# Editing a minibinder against a TetR family regulator

The target is a TetR family transcriptional regulator C-terminal domain-containing protein from Erwiniaceae. The site is a largely helical surface, which a 93-residue minibinder meets mainly with its β-strands.

Target sequence: MCRFAPARQYHFRCPALSTLAARLAPLLWARQWVEIMAESARNPALQQTFIASDIAMRQGIAEIIAQGIVAGEFRHDINTDGMTIMLFALVDGLTGRKAINKDFSVEPDLPAFRDTLRRLLC

Starting binder: SVTEKKRTERFLSADGKKTITVKITVFRFPDGDVSVFILVYVDGRLVAVAFIPVDNPDDFDKIHNGEALRIRRVDNTLEIIVGDKKTIIPLPQ

Predicted starting complex, target first:
Amino acid sequence: MCRFAPARQYHFRCPALSTLAARLAPLLWARQWVEIMAESARNPALQQTFIASDIAMRQGIAEIIAQGIVAGEFRHDINTDGMTIMLFALVDGLTGRKAINKDFSVEPDLPAFRDTLRRLLC
Amino acid sequence: SVTEKKRTERFLSADGKKTITVKITVFRFPDGDVSVFILVYVDGRLVAVAFIPVDNPDDFDKIHNGEALRIRRVDNTLEIIVGDKKTIIPLPQ
């Protein structure tokens, strides 16, 4: 499990971390996500559909975090709703930087991205 | 890894003067879950977004090929049906 494995050579897969990274990864390439956020701030009809979609996406992530806690893969002291918000803030920030700077390289499966998730959750 | 498939459907507005473009991305995640992400444009302007978790993940291929996802324009709305879920999106005049 993430918390119990040695950093160099952990003996267990961390399925919840891998699943979480895979669920967040598509947002990192979505230039349209920046367009959606910007237009939602000024368009009330789009804003309503954005909020509904954001809630659905956050619920999916929160379920993965909760399952990882129950399985002993993540820390037991996580505020699941708060952590979910922080993870989406991270992804939104990375997506925003990539949308502005086309030389900015963000790969969803980069070891640095996965290591950041591990440090936050384990 | 995540599997994704994309398609686009186009409609004319009720008066025939505007183009409605619906961009559909179907995701299958490594845990087996399936979700549909939809963007709706009218004359190139984004007017709606929908993220729809799919209750039956075996429907991935059926959603992609249009058997388990139906979109139709009804007057000044779009109706998006995925399984038992119906999303109604008002369209600008």

All structures and binding effects here are computed, and none has been measured. Each mutant is compared with the working design, the best one so far, and edits always refer to binder residues.

## Phe29Tyr and Phe51Tyr

With Phe29Tyr and Phe51Tyr, computed binding goes up sharply, and both edits are kept. The ring at position 29 stays against target Arg23 but trades Pro26 for Ala22. Tyr51 preserves the backbone hydrogen bond to target Ser53 and the packing on Ser53, Ala56 and Met57. The added hydroxyls may suit partly exposed positions, though neither edit can be credited separately.

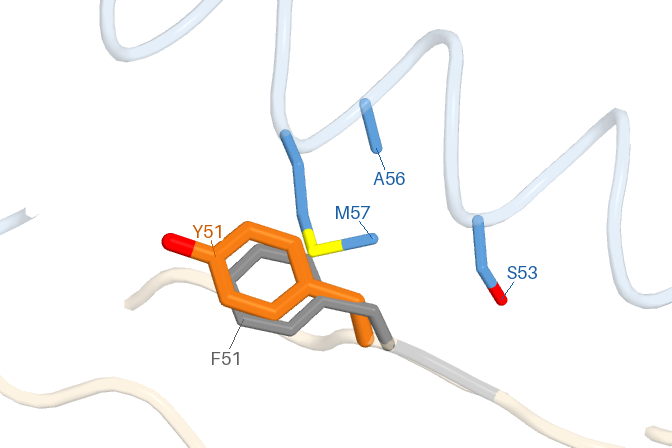
Phe51Tyr beside target Ser53, Ala56 and Met57, with the old side chain gray, the new one orange and target residues blue. Here and below, any dashes link polar atoms that lie close in one sampled model; the text counts only contacts that most of the models share.

## Leu46Trp

The Leu46Trp mutant is strongly disfavored by the calculation. The binder's leucine rests against target Ile36 and Leu46, whereas tryptophan leaves no reliable bound arrangement. Its double ring is probably too bulky here.

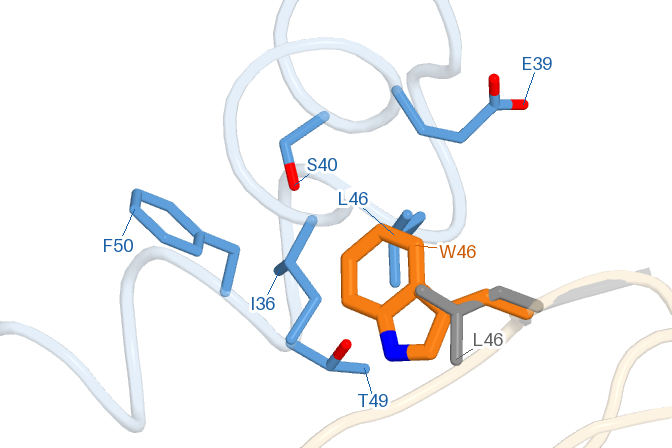
Leu46Trp, laid onto the earlier design's pose, near target Ile36, Glu39 and Leu46.

## Val47Leu, Ala48Leu and Val49His

Together, Val47Leu, Ala48Leu and Val49His underperform badly in silico, and the binder cannot be placed with confidence. Originally Val47 only grazes the target, Ala48 lies against its Thr49, and Val49 contacts Thr49 and Phe50 while making backbone hydrogen bonds to Thr49 and Ser53. Enlarging these neighbors may stop the strand from approaching closely.

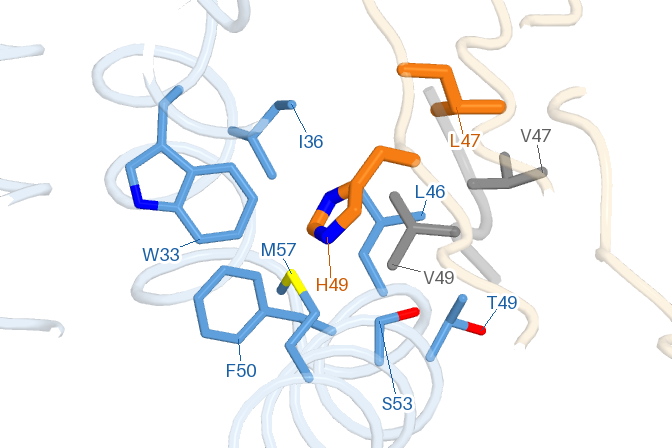
Val49His and Val47Leu near target Trp33, Ile36, Thr49 and Phe50.

## Asp31Glu and Ala48Ile

Asp31Glu with Ala48Ile comes out behind in the prediction. Glu31 retains the salt bridge to target Arg23, and Ile48 still meets Thr49. However, binder Val49 loses its packing on target Thr49 and Phe50, and binder Val2 leaves Ala22. The larger side chains may shift the binder.

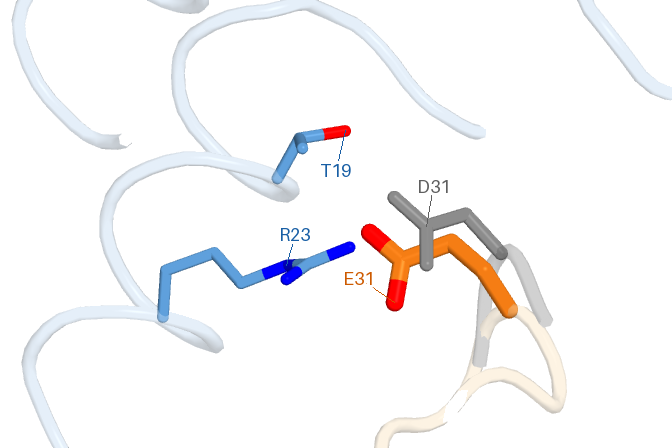
Asp31Glu with target Thr19 and Arg23.

## Leu46Ile

The Leu46Ile mutant is predicted to bind more tightly and becomes the working design. Isoleucine holds on to target Leu46 and exchanges Ile36 for Glu39. It has leucine's size but branches nearer the backbone, which may suit both the strand and the available space.

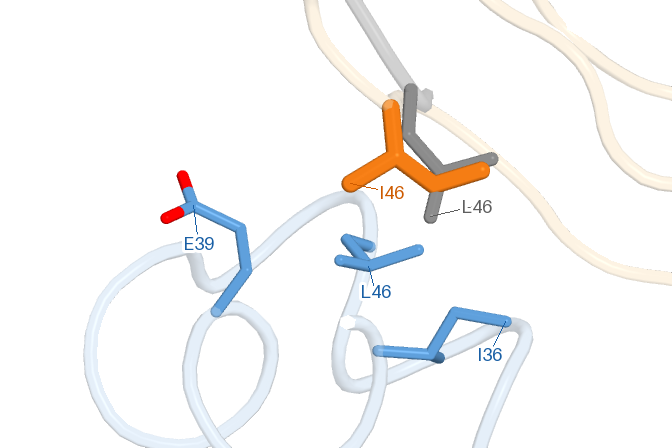
Leu46Ile among target Ile36, Glu39 and Leu46.

## Asp33Pro, Tyr41Phe and Tyr51Ser

Computed binding drops steeply with Asp33Pro, Tyr41Phe and Tyr51Ser, and no dependable complex emerges. Proline removes a charge paired with target Arg23 and may distort the strand. Serine removes the ring covering target Ser53, Ala56 and Met57. Tyr41 only brushes target Q32's side of the site, so its edit seems a less likely cause.

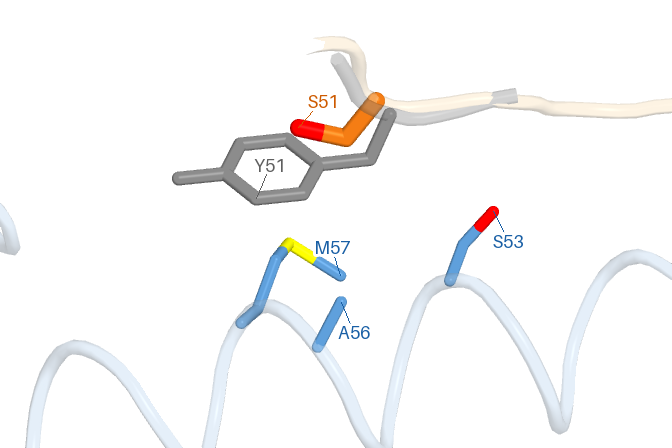
Tyr51Ser, laid onto the earlier design's pose, beside target Ser53, Ala56 and Met57.

## Phe27His, Tyr29His and Arg45Val

The calculation heavily disfavors Phe27His, Tyr29His and Arg45Val in combination. His27 still meets target Pro26, while His29 keeps Arg23 but loses Ala22. Position 45 has no lasting target contact in either form. Smaller, more polar rings plausibly cover this patch less well.

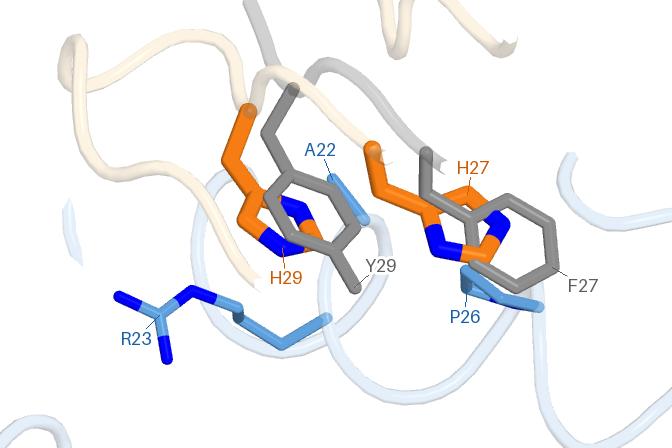
Tyr29His and Phe27His against target Ala22, Arg23 and Pro26.

## Asp33Gln, Ile46Ala and Val49Gln

The mutant carrying Asp33Gln, Ile46Ala and Val49Gln is predicted to bind more weakly. Neutral Gln33 gives up the salt bridge to target Arg23. Ala46 moves from target Glu39 and Leu46 to Gln32, Glu35 and Ile36. Gln49 hydrogen-bonds to target Ser53 but loses Thr49 and Phe50. The new contacts apparently fail to repay the losses.

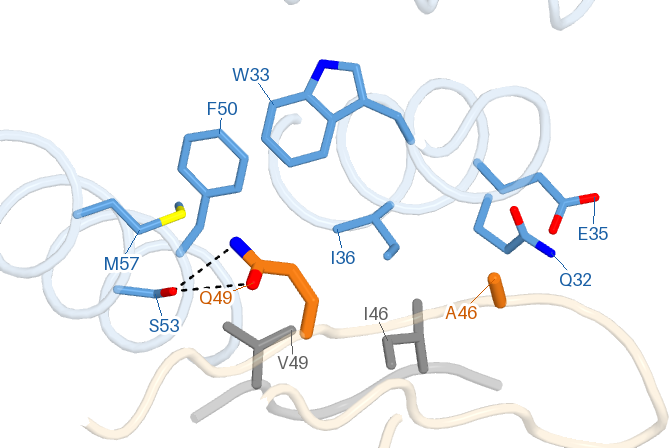
Val49Gln and Ile46Ala near target Gln32, Trp33, Glu35, Ile36 and Ser53.

## Leu39Tyr

Leu39Tyr leaves computed binding about level and is not kept. Tyrosine lies against target Gln32 and Ile36 just as leucine does, so there appears to be room for a ring.

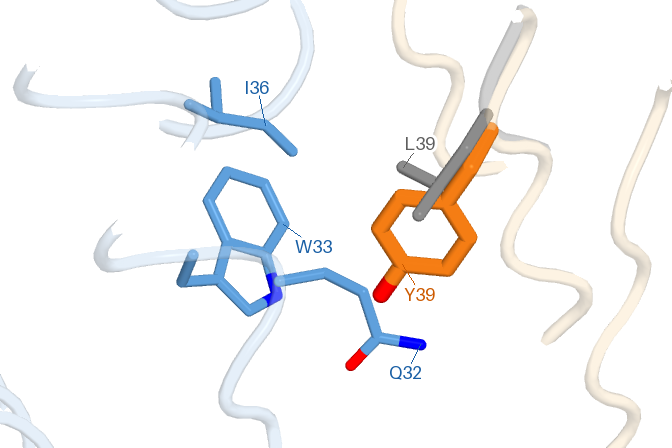
Leu39Tyr beside target Gln32, Trp33 and Ile36.

## Asp33Ser, Leu39Thr and Ile46Phe

Asp33Ser, Leu39Thr and Ile46Phe put the mutant far behind in the prediction, with no trustworthy placement on the target. Serine cannot form the salt bridge to target Arg23, threonine offers less nonpolar surface to Gln32 and Ile36, and phenylalanine may crowd Glu39 and Leu46. Any of these could contribute.

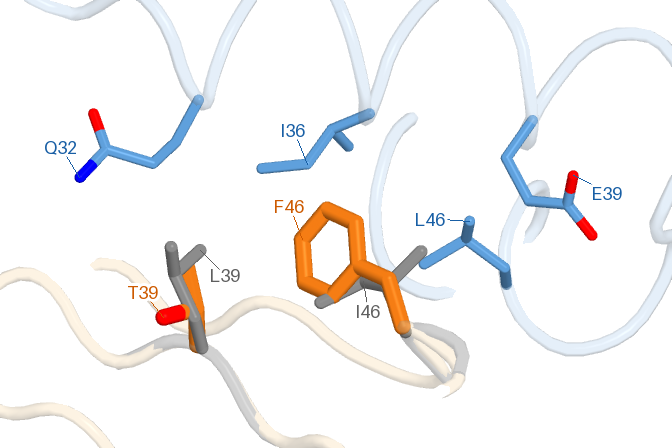
Ile46Phe and Leu39Thr, laid onto the earlier design's pose, near target Gln32, Ile36, Glu39 and Leu46.

## Phe27Tyr

In silico, Phe27Tyr performs much like the working design, which stays as it is. Either ring sits on target Pro26, and the hydroxyl adds no evident interaction.

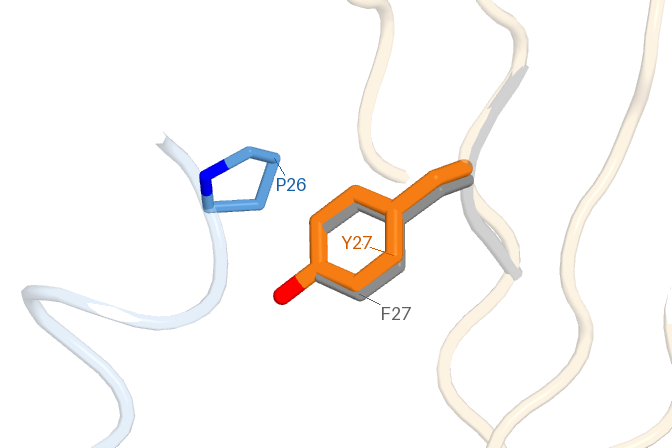
Phe27Tyr against target Pro26.

## Thr25Asn, Phe27Tyr and Leu39Phe

Combined, Thr25Asn, Phe27Tyr and Leu39Phe outperform the working design in silico, and all are carried forward. Asn25 comes into light contact with target Ala30 and Gln32. Tyr27 now reaches target Trp29 as well as Pro26, and Phe39 adds Trp33 to Gln32 and Ile36. Binder Val2 and Glu4 also settle against target Trp29. Fuller coverage of the tryptophans may explain the gain. Since Phe27Tyr alone makes little difference, the other edits or the combination probably matter.

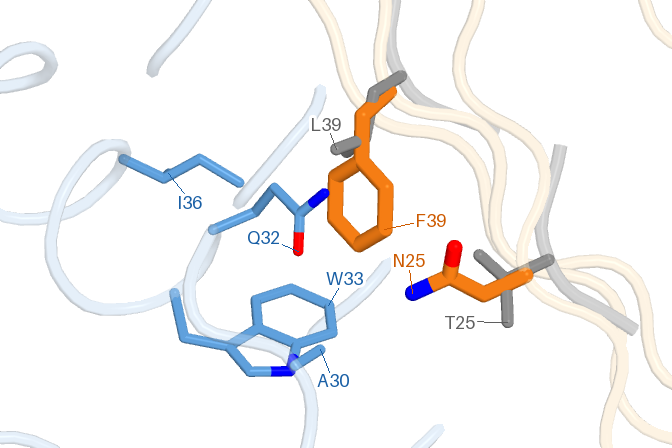
Leu39Phe and Thr25Asn near target Ala30, Gln32, Trp33 and Ile36.

## Asp33Val and Val49Phe

The Asp33Val and Val49Phe mutant is predicted to bind much more weakly. Val33 touches target Arg23 but cannot pair with its charge. Phe49 reaches target Ser53 and Met57 while losing Phe50 and Thr49, including the backbone hydrogen bond. Binder Val2 and Glu4 also leave target Trp29, suggesting a wider shift.

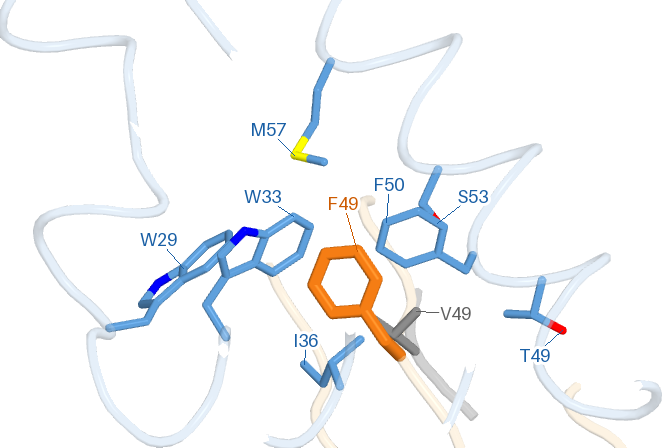
Val49Phe among target Trp33, Ile36, Thr49, Phe50, Ser53 and Met57.

## Val2Phe and Tyr29Gly

With Val2Phe and Tyr29Gly, computed binding goes down a long way. Phe2 gains target Pro26 and Pro108 at the expense of Ala22. Gly29 scarcely reaches target Ala22, where tyrosine covers Ala22, Arg23 and Pro26, and binder Asp31 loses its salt bridge to Arg23. The missing ring may have helped position that loop.

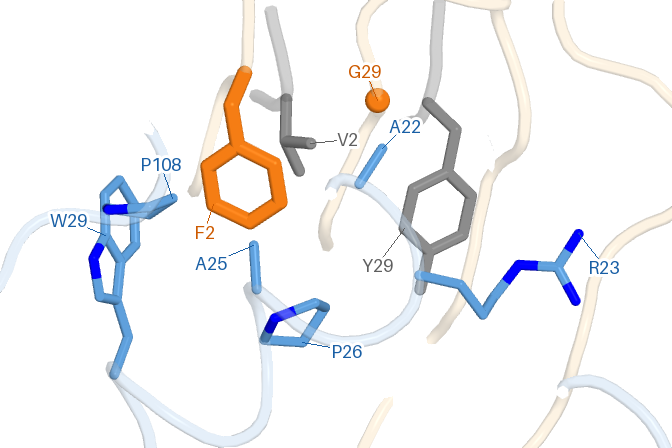
Val2Phe and Tyr29Gly near target Ala22, Arg23, Pro26, Trp29 and Pro108.

## Thr87Val

The calculation is essentially indifferent to Thr87Val, and the edit is not adopted. Neither of these similarly shaped side chains makes sustained contact with the target.

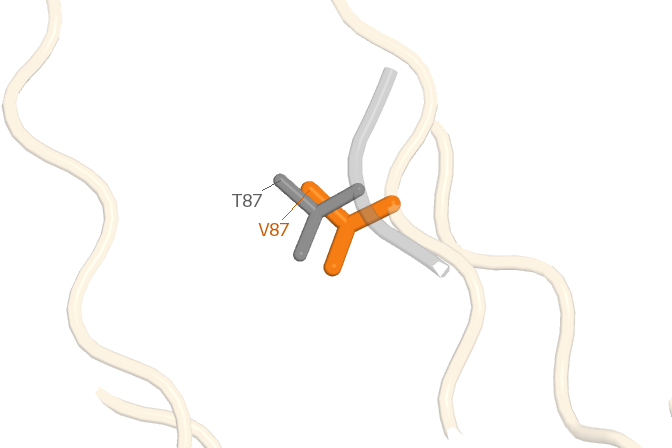
Thr87Val, with no target residue close enough to be drawn.

## Thr3Glu

Thr3Glu comes out roughly even in the prediction and is not adopted. Position 3 has no consistent target contact before or after, so the new charge finds no partner there.

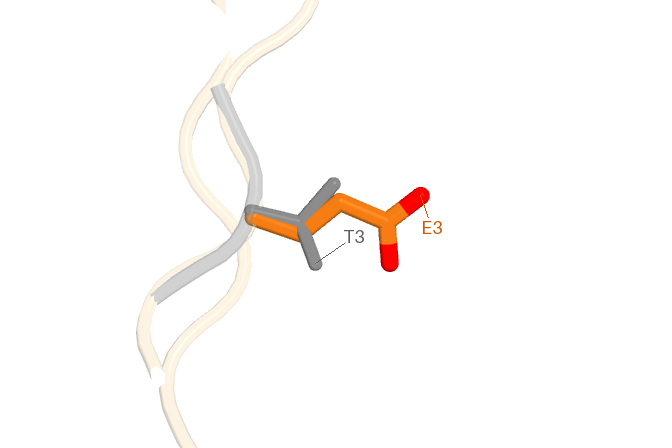
Thr3Glu, with no target residue near enough to show.

## The resulting design

The best design carries Thr25Asn, Phe27Tyr, Phe29Tyr, Leu39Phe, Leu46Ile and Phe51Tyr. It comes out far ahead of the starting binder in the prediction, with a confidently modelled interface.

Final binder: SVTEKKRTERFLSADGKKTITVKINVYRYPDGDVSVFIFVYVDGRIVAVAYIPVDNPDDFDKIHNGEALRIRRVDNTLEIIVGDKKTIIPLPQ

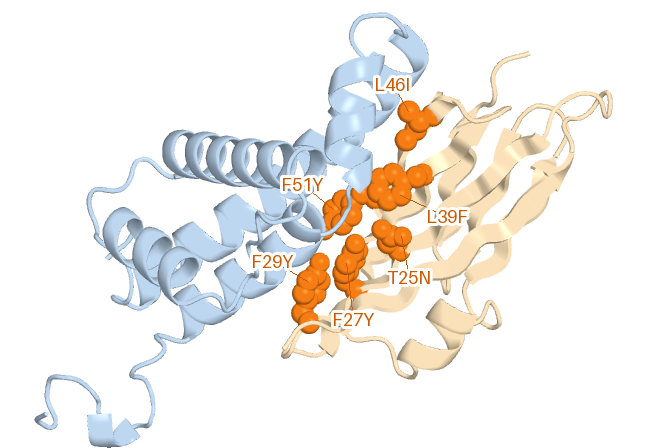
The whole final complex, with the target pale blue, the binder pale orange and side chains that differ from the start as orange spheres.

## What this target wants from a binder

The predictions favor broad aromatic coverage. Binder Tyr27 and Tyr29 span target Ala22, Arg23, Pro26 and Trp29, supported by Val2 and Glu4. Binder Phe37 and Phe39 cover target Trp33, and Tyr51 lies over Ser53, Ala56 and Met57.

Along the strand facing target Ile36, Leu46, Thr49 and Phe50, they favor compact nonpolar side chains: binder Ile46, Ala48 and Val49, the last with a backbone hydrogen bond to Thr49. Near target Arg23, they favor keeping binder Asp31 and Asp33 as salt-bridge partners.

The calculations argue against large rings at binder position 46, enlarging 48 or 49, shrinking the rings at 29 or 51, and removing the charge at 33. Only tryptophan at 46 is tested alone, so the other cautions are inferences from combined edits.